The target is a Mutator family transposase from Streptomyces, or possibly one domain of it. Its site is a mostly helical surface with an adjoining loop, where hydrophobic side chains lie among charged ones.

Target sequence: MADKVREDDAIRGVVERLTSAFSATHSPADVEAAVAKTHASFMDRPVREFVPVLVERKARALLSESSG

Starting antibody Fv: VH: QVQLVQSGAEVKKPGSSVKVSCKASGGISDNAFFGWVRQAPGQGLEWVGSVFPTYGVANYARKFQGRVTITADKSSNIAYMELTSLRFEDTAVYYCARSELRIDDETDYVYALGFRVWGQGTTVTVSS VL: QSALTQPPSASGSPGQSVTISCTGTYNNIGNRGGASWYQQHAGKVPKLMIFEVNKRPSGVPDRFSGSKSGNTASLTVSGLQAEDEADYYCSSYDLKRGTWVFGGGTKLTVL

Predicted complex (target, then binder):
């Protein structure tokens, strides 16, 4: 099963990548909030190993919608 | 053209540890997923665990939890499997294999595309 | 004890069709991802033949086909050839276990 510490590290990596990708349109705080909201939406998913990739894809979509 | 090249055969004593490497030629894509599968002599394929290099998350078959650590270094394109407290029944060929994920963004359903690329296998023999 | 049940052996003559079954549960074979199938010749590494129930990777001949009904997946090998003699393993991602699971394998003999 996936490790909670490794999941939290993965989510921090998502924040770092999206902060870089959206630096022209969003503050780091905006990115962190979008990632946190998205991460919370998967809290009930029983299989955790794919949560970080789903979070990154959903948060990216949110940030793209708000800039566009 | 992706190839997976594994480290060489190991002969180990019971109670020791082994760390097998798996180097991916051609780099590691963001959706790449590495699994470790073993096959004891005359037996079938058995799942050990996996790692998702982009995210650093790993997942282990329950049988191996507490004894296995699977990691990846995306910058060097190497995945690792370390198995500790070796037993005679851990004697097997250990394969690394690579898959990719397909995600349906409407439903958040994740499809693994199967393990398309396999390493040559690493024979681990546990003998006193 | 394999999580997925396969017959231990199957056989057919050149030119015939053979179907190998793989029975699991709703959490694995019965989910949307379905089954994958691997061919393994003696002394060789496994090769992916089918994924997502019925999809073939590039380079796999169309005489290999897959299907699913409920919690049972099937691999059909038509037009049997001598080189089809191998072990065949089904696999699926189990949503309850959170892991990949394999069948015990089927030894296919071409008579």
């Amino acid at each position: 099963m996936a490790d909670k510490v490794r999941e939290d590290d993965a989510i921090r990596g998502v924040v770092e990548r999206l902060t870089s990708a959206f630096s022209a349109t969003h503050s780091p705080a905006d990115v962190e909030a979008a990632v946190a909201k998205t991460h919370a939406s998967f809290m009930d998913r029983p299989v955790r190993e794919f949560v970080p990739v789903l979070v990154e894809r959903k948060a990216r979509a949110l940030l793209s919608e708000s800039s566009g | 053209q992706v190839q997976l090249v594994q480290s060489g055969a190991e002969v180990k004593k019971p109670g020791s540890s082994v760390k097998v490497s798996c180097k991916a030629s051609g780099g590691i894509s963001d959706n790449a997923f590495f699994g470790w599968v073993r096959q004891a002599p005359g037996q079938g394929l058995e799942w050990v665990g996996s790692v998702f290099p982009t995210y650093g998350v790993a997942n282990y078959a329950r049988k191996f939890q507490g004894r296995v650590t699977i990691t990846a270094d995306k910058s060097s394109n190497i995945a690792y499997m370390e198995l500790t407290s070796l037993r005679f029944e851990d004697t097997a060929v250990y394969y690394c294999a690579r898959s990719e994920l397909r995600i349906d963004d409407e439903t958040d359903y994740v499809y693994a595309l199967g393990f398309r690329v396999w390493g040559q296998g690493t024979t681990v023999t546990v003998s006193s | 004890q394999s999580a997925l049940t396969q017959p231990p052996s199957a056989s057919g003559s050149p030119g015939q069709s053979v179907t190998i079954s793989c029975t699991g549960t709703y959490n694995n074979i019965g989910n949307r991802g379905g089954a994958s199938w691997y061919q393994q010749h003696a002394g060789k590494v496994p090769k992916l033949m089918i994924f997502e129930v019925n999809k073939r990777p590039s380079g796999v001949p169309d005489r290999f086909s897959g299907s699913k009904s409920g919690n049972t997946a099937s691999l059909t090998v038509s037009g049997l050839q001598a080189e089809d003699e191998a072990d065949y393993y089904c696999s699926s991602y189990d949503l309850k276990r959170g892991t990949w699971v394999f069948g015990g394998g089927t030894k296919l003999t071409v008579l």

All structures and outcomes here were computed, not measured. Numbering is sequential along each chain; binder residues are marked heavy or light, and unmarked ones are the target's.

At the start, CDR-H2 lay against Ala10, Val14, Pro52 and Val53, CDR-H3 reached Leu54, Arg57 and Lys58, and CDR-L3 covered Val47. All three loops met at Phe50.

The heavy Phe33→Glu/Tyr55→Asn/Asp105→His candidate lost a great deal of predicted affinity. Heavy Tyr55 had covered Ala10, Val14, Pro52 and Val53 and hydrogen-bonded to Glu56, heavy Asp105 had paired with Arg57, and heavy Phe33 had grazed Glu49 and Phe50. The candidate could not be placed reliably, so lost packing and charge pairing are only a likely explanation.

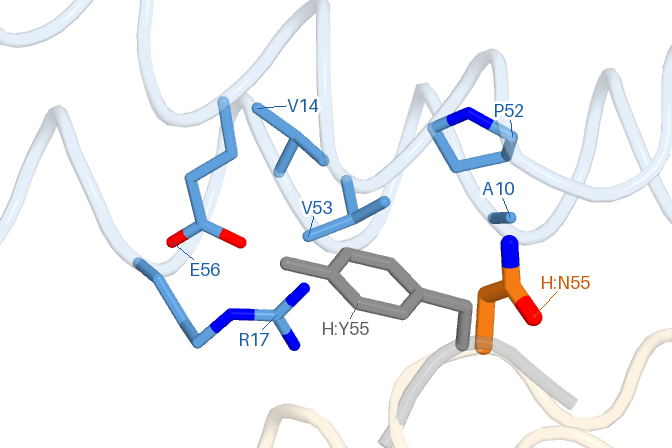
Heavy Tyr55→Asn laid onto the earlier pose, old side chain gray and new orange, with target residues including Val14, Pro52 and Glu56 blue. In every panel, a dashed line is a polar contact in that particular model; the discussion ignores those that don't recur across predictions.

With heavy Asn31→Asp/Tyr109→Glu and light Leu95→Tyr, binding was expected to increase, making this the running best. Light Tyr95 brushed Pro46 as well as Val47, while neither new carboxylate found a stable partner. Added negative charge may suit the site's basic residues, but the contacts did not explain the gain.

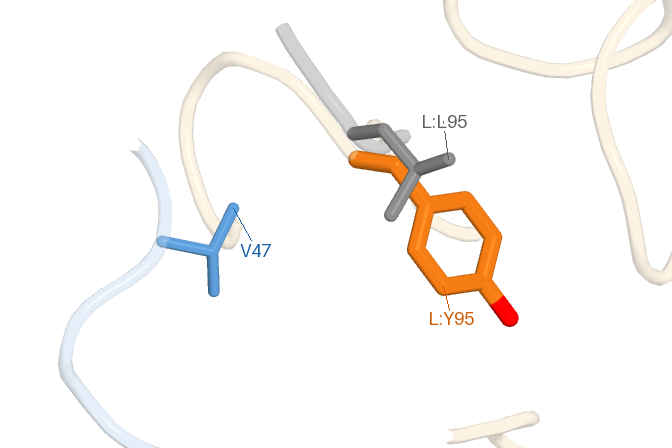
Light Leu95→Tyr beside target Val47.

For heavy Phe33→Thr/Ala112→Pro and light Arg97→Val, the computed verdict was favorable, and all three were carried forward. Heavy Pro112 gave CDR-H3 a new contact with Phe50, while heavy Thr33 kept Phe50 but released Glu49. Light position 97 still only skimmed Val47. Proline against an aromatic ring is a plausible contributor, though it was not tested alone.

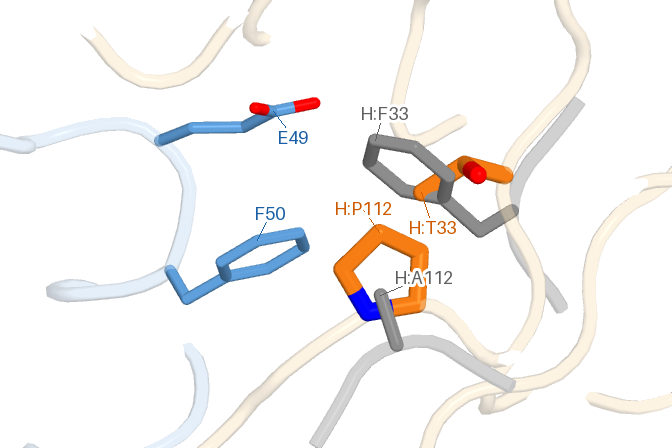
Heavy Phe33→Thr/Ala112→Pro with target Glu49 and Phe50.

Predicted affinity for heavy Ala58→Leu/Asp108→Glu with light Tyr95→Trp went down sharply. Heavy Glu108 added a salt bridge to Arg45, and light Trp95 settled on Val47 and Phe50. Next to heavy Leu58, however, heavy Gly56 and Val57 lost their hold on Arg6, which may have outweighed those additions.

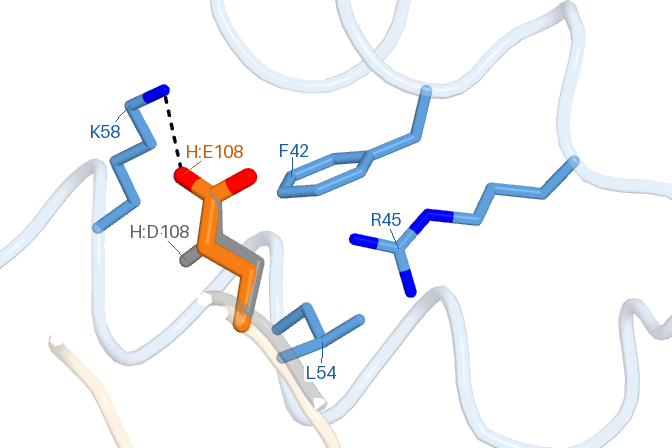
Heavy Asp108→Glu among target Phe42, Arg45, Leu54 and Lys58.

The candidate with heavy Val51→Phe and light Tyr93→Trp lost much of its modelled affinity. Light Trp93 stayed on Phe50 without the tyrosine's hydrogen bond to Glu49. Heavy Phe51 made no lasting target contact, and heavy Tyr55 and Gly56 let go of Ala10 and Arg6 respectively, suggesting that extra bulk disturbed CDR-H2.

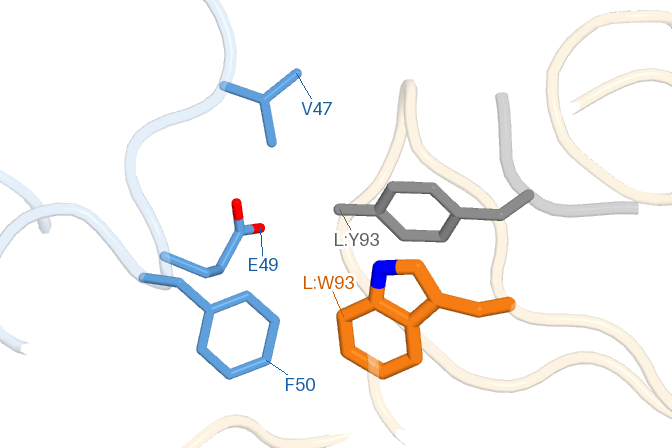
Light Tyr93→Trp with target Val47, Glu49 and Phe50.

Once heavy Thr107→Ile/Arg116→Asp was introduced, binding was expected to rise, and this became the running best. In CDR-H3, heavy position 107 still only grazed Arg45, and heavy position 116 stayed off the target. Heavy Glu109 now formed a salt bridge with Arg45, so the benefit may have been indirect, through loop shape or overall charge.

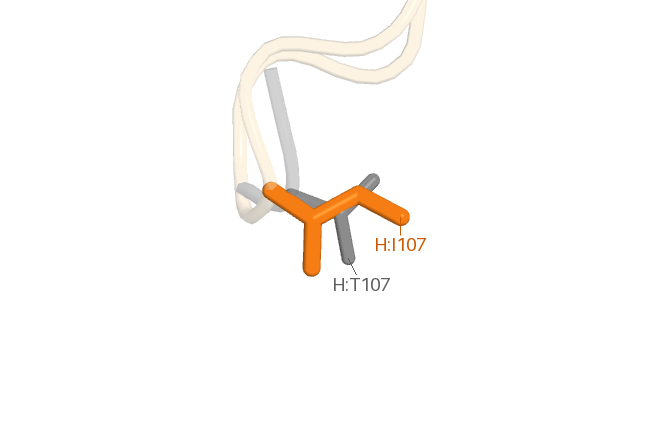
Heavy Thr107→Ile, with no target residue near enough to draw.

The prediction for heavy Gly56→Thr/Leu101→Trp with light Gly98→Ser was strongly unfavorable. Heavy Trp101 remained on Phe50 and light Ser98 leaned on Glu49. Heavy Thr56 exchanged the glycine's backbone hydrogen bond to Arg6 for a bond to Arg17, and heavy Val57 left Arg6 and Glu49. Glycine may allow a turn that threonine fits poorly.

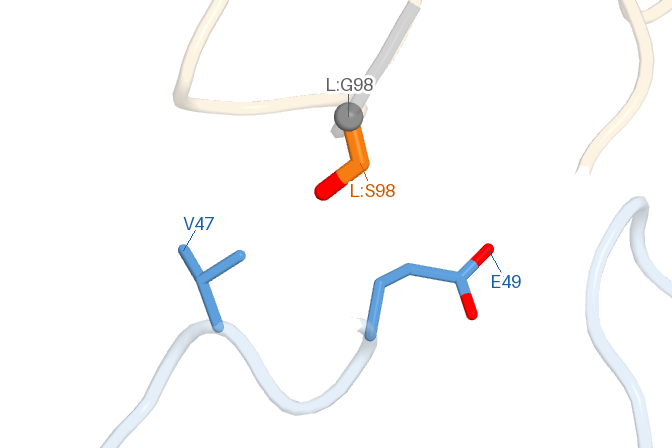
Light Gly98→Ser near target Val47 and Glu49, with the old binder laid onto the new pose.

Computed affinity fell steeply for heavy Phe52→Tyr with light Tyr95→Gly/Gly98→Pro. Heavy Tyr52 still rested on Phe50 and Val53, light Gly95 gave up a faint touch on Pro46, and light Pro98 pressed against Glu49. Heavy Gly56 and Val57 again disengaged from Arg6, a possible cause that cannot be traced to one mutation.

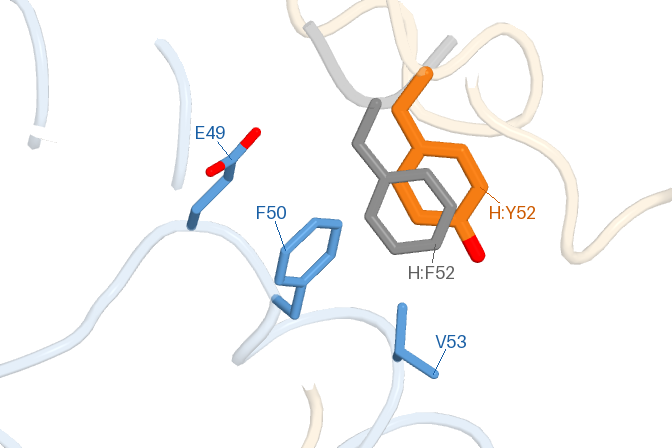
Heavy Phe52→Tyr with target Glu49, Phe50 and Val53.

The heavy Glu109→Tyr and light Tyr95→Gly candidate roughly kept its predicted affinity, leaving the running best in place. Heavy position 109 lost its salt bridge to Arg45, and light Tyr93 its hydrogen bond to Glu49, so neither looked essential. Light Gly95, still skimming Val47, was tolerated here and probably did not cause the previous drop by itself.

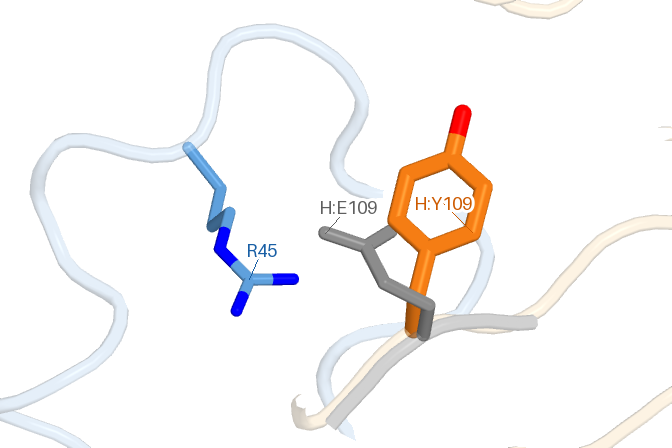
Heavy Glu109→Tyr beside target Arg45.

With heavy Phe34→Ile and light Arg32→Glu/Tyr93→Phe, binding was expected to increase, and this candidate took over as the running best. Light Phe93 retained Val47 and Phe50 without the hydroxyl that had bonded to Glu49, and heavy Val57 picked up Pro52. Both CDR1 mutations lay off the target, so any contribution from them was presumably structural or electrostatic.

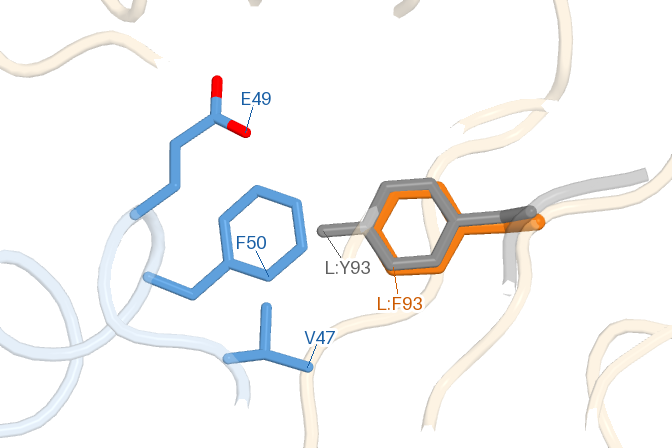
Light Tyr93→Phe with target Val47, Glu49 and Phe50.

For heavy Asp108→Pro/Tyr111→Phe and light Phe93→Tyr, the modelled verdict was neutral, and the mutations were not kept. Heavy Pro108 lost the Lys58 salt bridge but preserved the Phe42 packing and backbone hydrogen bond to Arg45, suggesting that the charge was dispensable. Light Tyr93 regained its bond to Glu49 but eased off Val47, and heavy position 111 remained uninvolved.

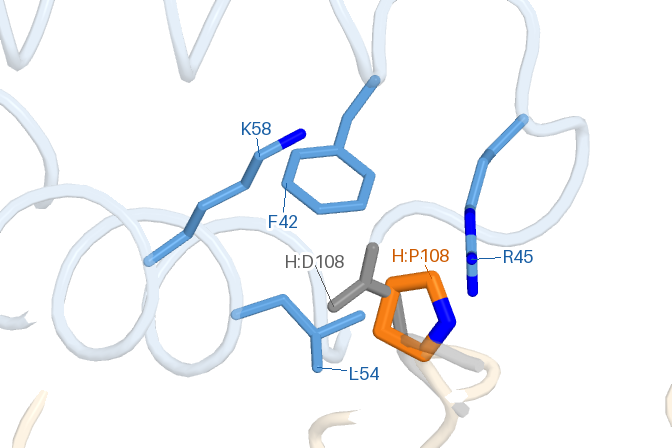
Heavy Asp108→Pro among target Phe42, Arg45, Leu54 and Lys58.

Predicted affinity for heavy Phe52→Gly/Ile103→Arg with light Phe93→Leu dropped a long way. Heavy Gly52 had no ring to lay on Phe50 and Val53, and light Leu93 held Val47 but not Phe50. Heavy Arg103 left Val53 and put positive charge beside Arg57. New hydrogen bonds to Glu49 apparently could not offset the lost packing and likely repulsion.

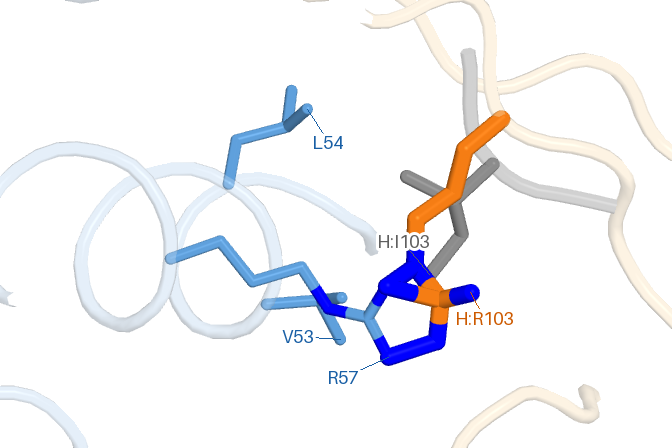
Heavy Ile103→Arg near target Val53, Leu54 and Arg57.

The heavy Phe52→Leu/Ile107→Leu/Asp108→Glu candidate lost affinity in the prediction. Heavy Leu52 only brushed Phe50 and Val53, suggesting that an aliphatic side chain replaces the ring poorly. Heavy Leu107 stayed peripheral, and heavy Glu108 gained a salt bridge to Arg45 while heavy Glu109 lost its own.

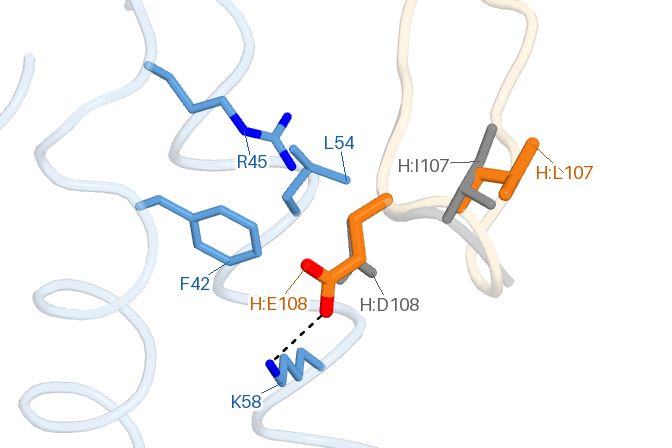
Heavy Ile107→Leu/Asp108→Glu with target Phe42, Arg45, Leu54 and Lys58.

After heavy Leu101→Met/Val110→Phe, binding was expected to decrease relative to the running best. Both CDR-H3 positions kept contact with Phe50, but heavy Phe110 met Val47 instead of Leu54. The compact, branched originals may fit this surface more closely than a flexible chain and a large ring.

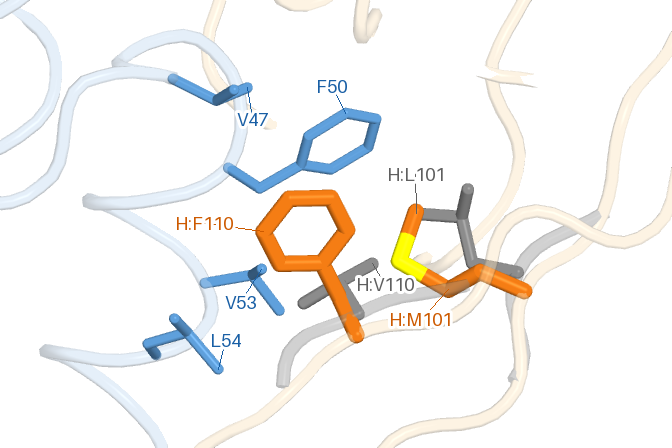
Heavy Leu101→Met/Val110→Phe with target Val47, Phe50, Val53 and Leu54.

On heavy Asn59→Tyr/Leu101→Arg, the computed verdict was unfavorable. Heavy Tyr59 made fuller contact with Glu49, and heavy Arg101 still lay along Phe50, but heavy Phe52 came off that ring and heavy Asp31 lost a salt bridge it had formed with Arg57. A positive charge may be costly on this hydrophobic patch.

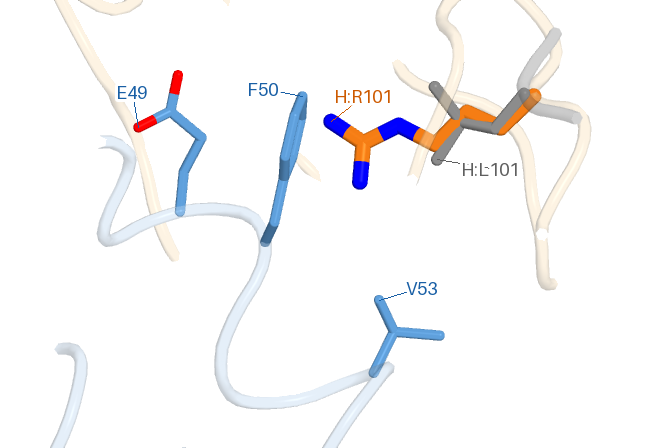
Heavy Leu101→Arg beside target Glu49, Phe50 and Val53.

Modelled affinity for heavy Tyr55→Val/Ala58→Thr/Pro112→Ala went down greatly. Heavy Val55 reached Ala10 and Pro52 but no longer Val14, Val53 or Glu56, and heavy Ala112 scarcely met Phe50. Heavy Thr58 still grazed Arg6, while heavy Gly56 and Val57 lost it. The smaller side chains at heavy positions 55 and 112 probably left too much surface uncovered.

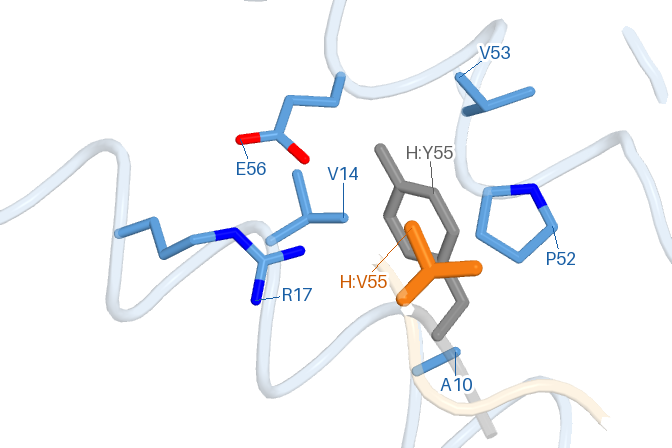
Heavy Tyr55→Val with target Ala10, Val14, Pro52, Val53 and Glu56.

The heavy Val57→Ala/Ala58→Ser/Asn59→Thr candidate was predicted to lose affinity. Heavy Ala57 kept Glu49 but fell short of Arg6 and Pro52, heavy Ser58 changed little, and heavy Thr59 settled against Glu49. In the framework, heavy Tyr60 and Ile70 lost their hydrogen bonds to Arg6, again pointing to that arginine as an anchor.

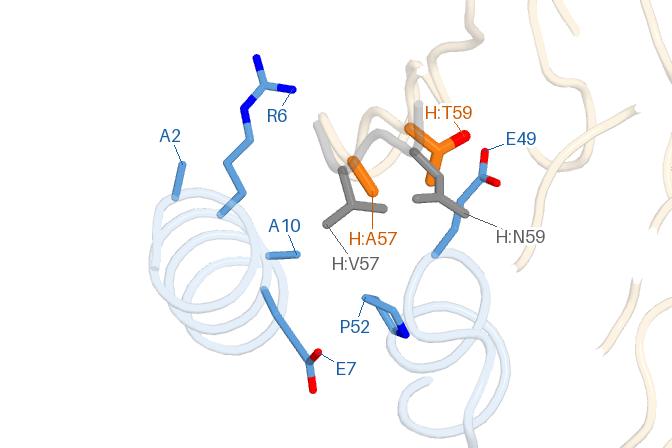
Heavy Val57→Ala/Asn59→Thr near target Arg6, Glu49 and Pro52.

With heavy Tyr55→Met/Ile103→Val, binding was expected to fall far below the running best. Heavy Met55 held Pro52 and Val53 but lost Ala10, Val14 and the Glu56 hydrogen bond, while the shorter heavy Val103 kept only Arg57. Hydrophobicity without the original reach seemed insufficient, though the two effects were not separated.

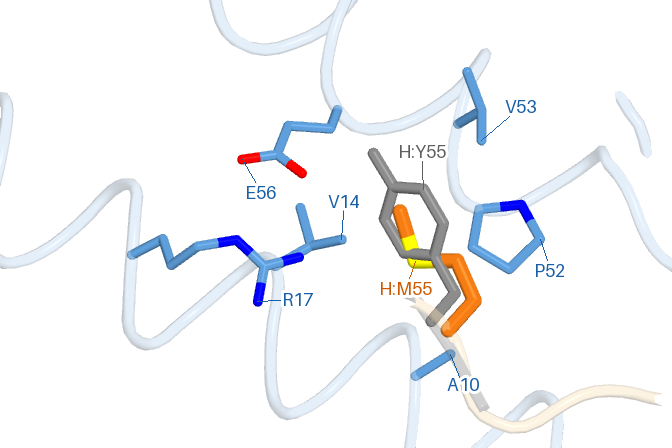
Heavy Tyr55→Met with target Ala10, Val14, Pro52, Val53 and Glu56.

The best design overall, predicted to bind far better than the start, carried heavy Asn31→Asp/Phe33→Thr/Phe34→Ile/Thr107→Ile/Tyr109→Glu/Ala112→Pro/Arg116→Asp and light Arg32→Glu/Tyr93→Phe/Leu95→Tyr/Arg97→Val.

Its sequence: VH: QVQLVQSGAEVKKPGSSVKVSCKASGGISDDATIGWVRQAPGQGLEWVGSVFPTYGVANYARKFQGRVTITADKSSNIAYMELTSLRFEDTAVYYCARSELRIDDEIDEVYPLGFDVWGQGTTVTVSS VL: QSALTQPPSASGSPGQSVTISCTGTYNNIGNEGGASWYQQHAGKVPKLMIFEVNKRPSGVPDRFSGSKSGNTASLTVSGLQAEDEADYYCSSFDYKVGTWVFGGGTKLTVL

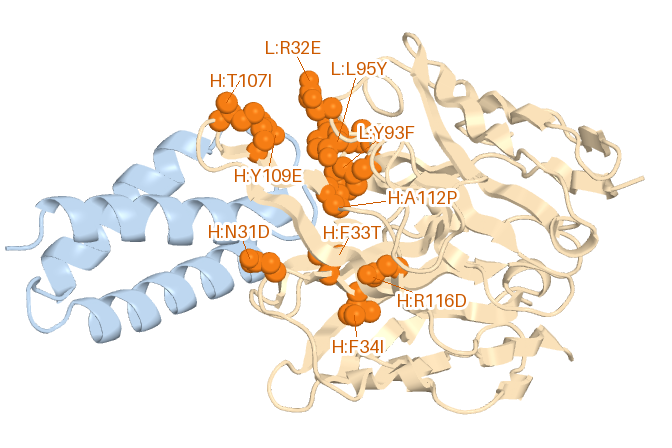
The final complex, target pale blue and binder pale orange, with side chains that differ from the start as orange spheres.

Because mutations came in groups, the preferences at single positions are inferences. The predictions favor a snug hydrophobic collar around target Phe50 and Val53: phenylalanine at heavy 52, phenylalanine or tyrosine at light 93, proline at heavy 112, and the branched heavy Leu101, Ile103 and Val110. Beside it, they favor heavy Tyr55, whose ring spans the helices and whose hydroxyl can reach Glu56, and a grip on Arg6 by heavy Gly56, Val57, Tyr60 and Ile70.

At the rim they lean toward negative charge, which every accepted candidate increased on balance. Heavy Asp31 and Asp105 face Arg57, while the salt bridges from heavy Asp108 to Lys58 and heavy Glu109 to Arg45 each appear optional. The predictions disfavor removing the central aromatic rings, putting arginine at heavy 101 or 103, and loosening CDR-H2 from Arg6, even in exchange for new contacts elsewhere.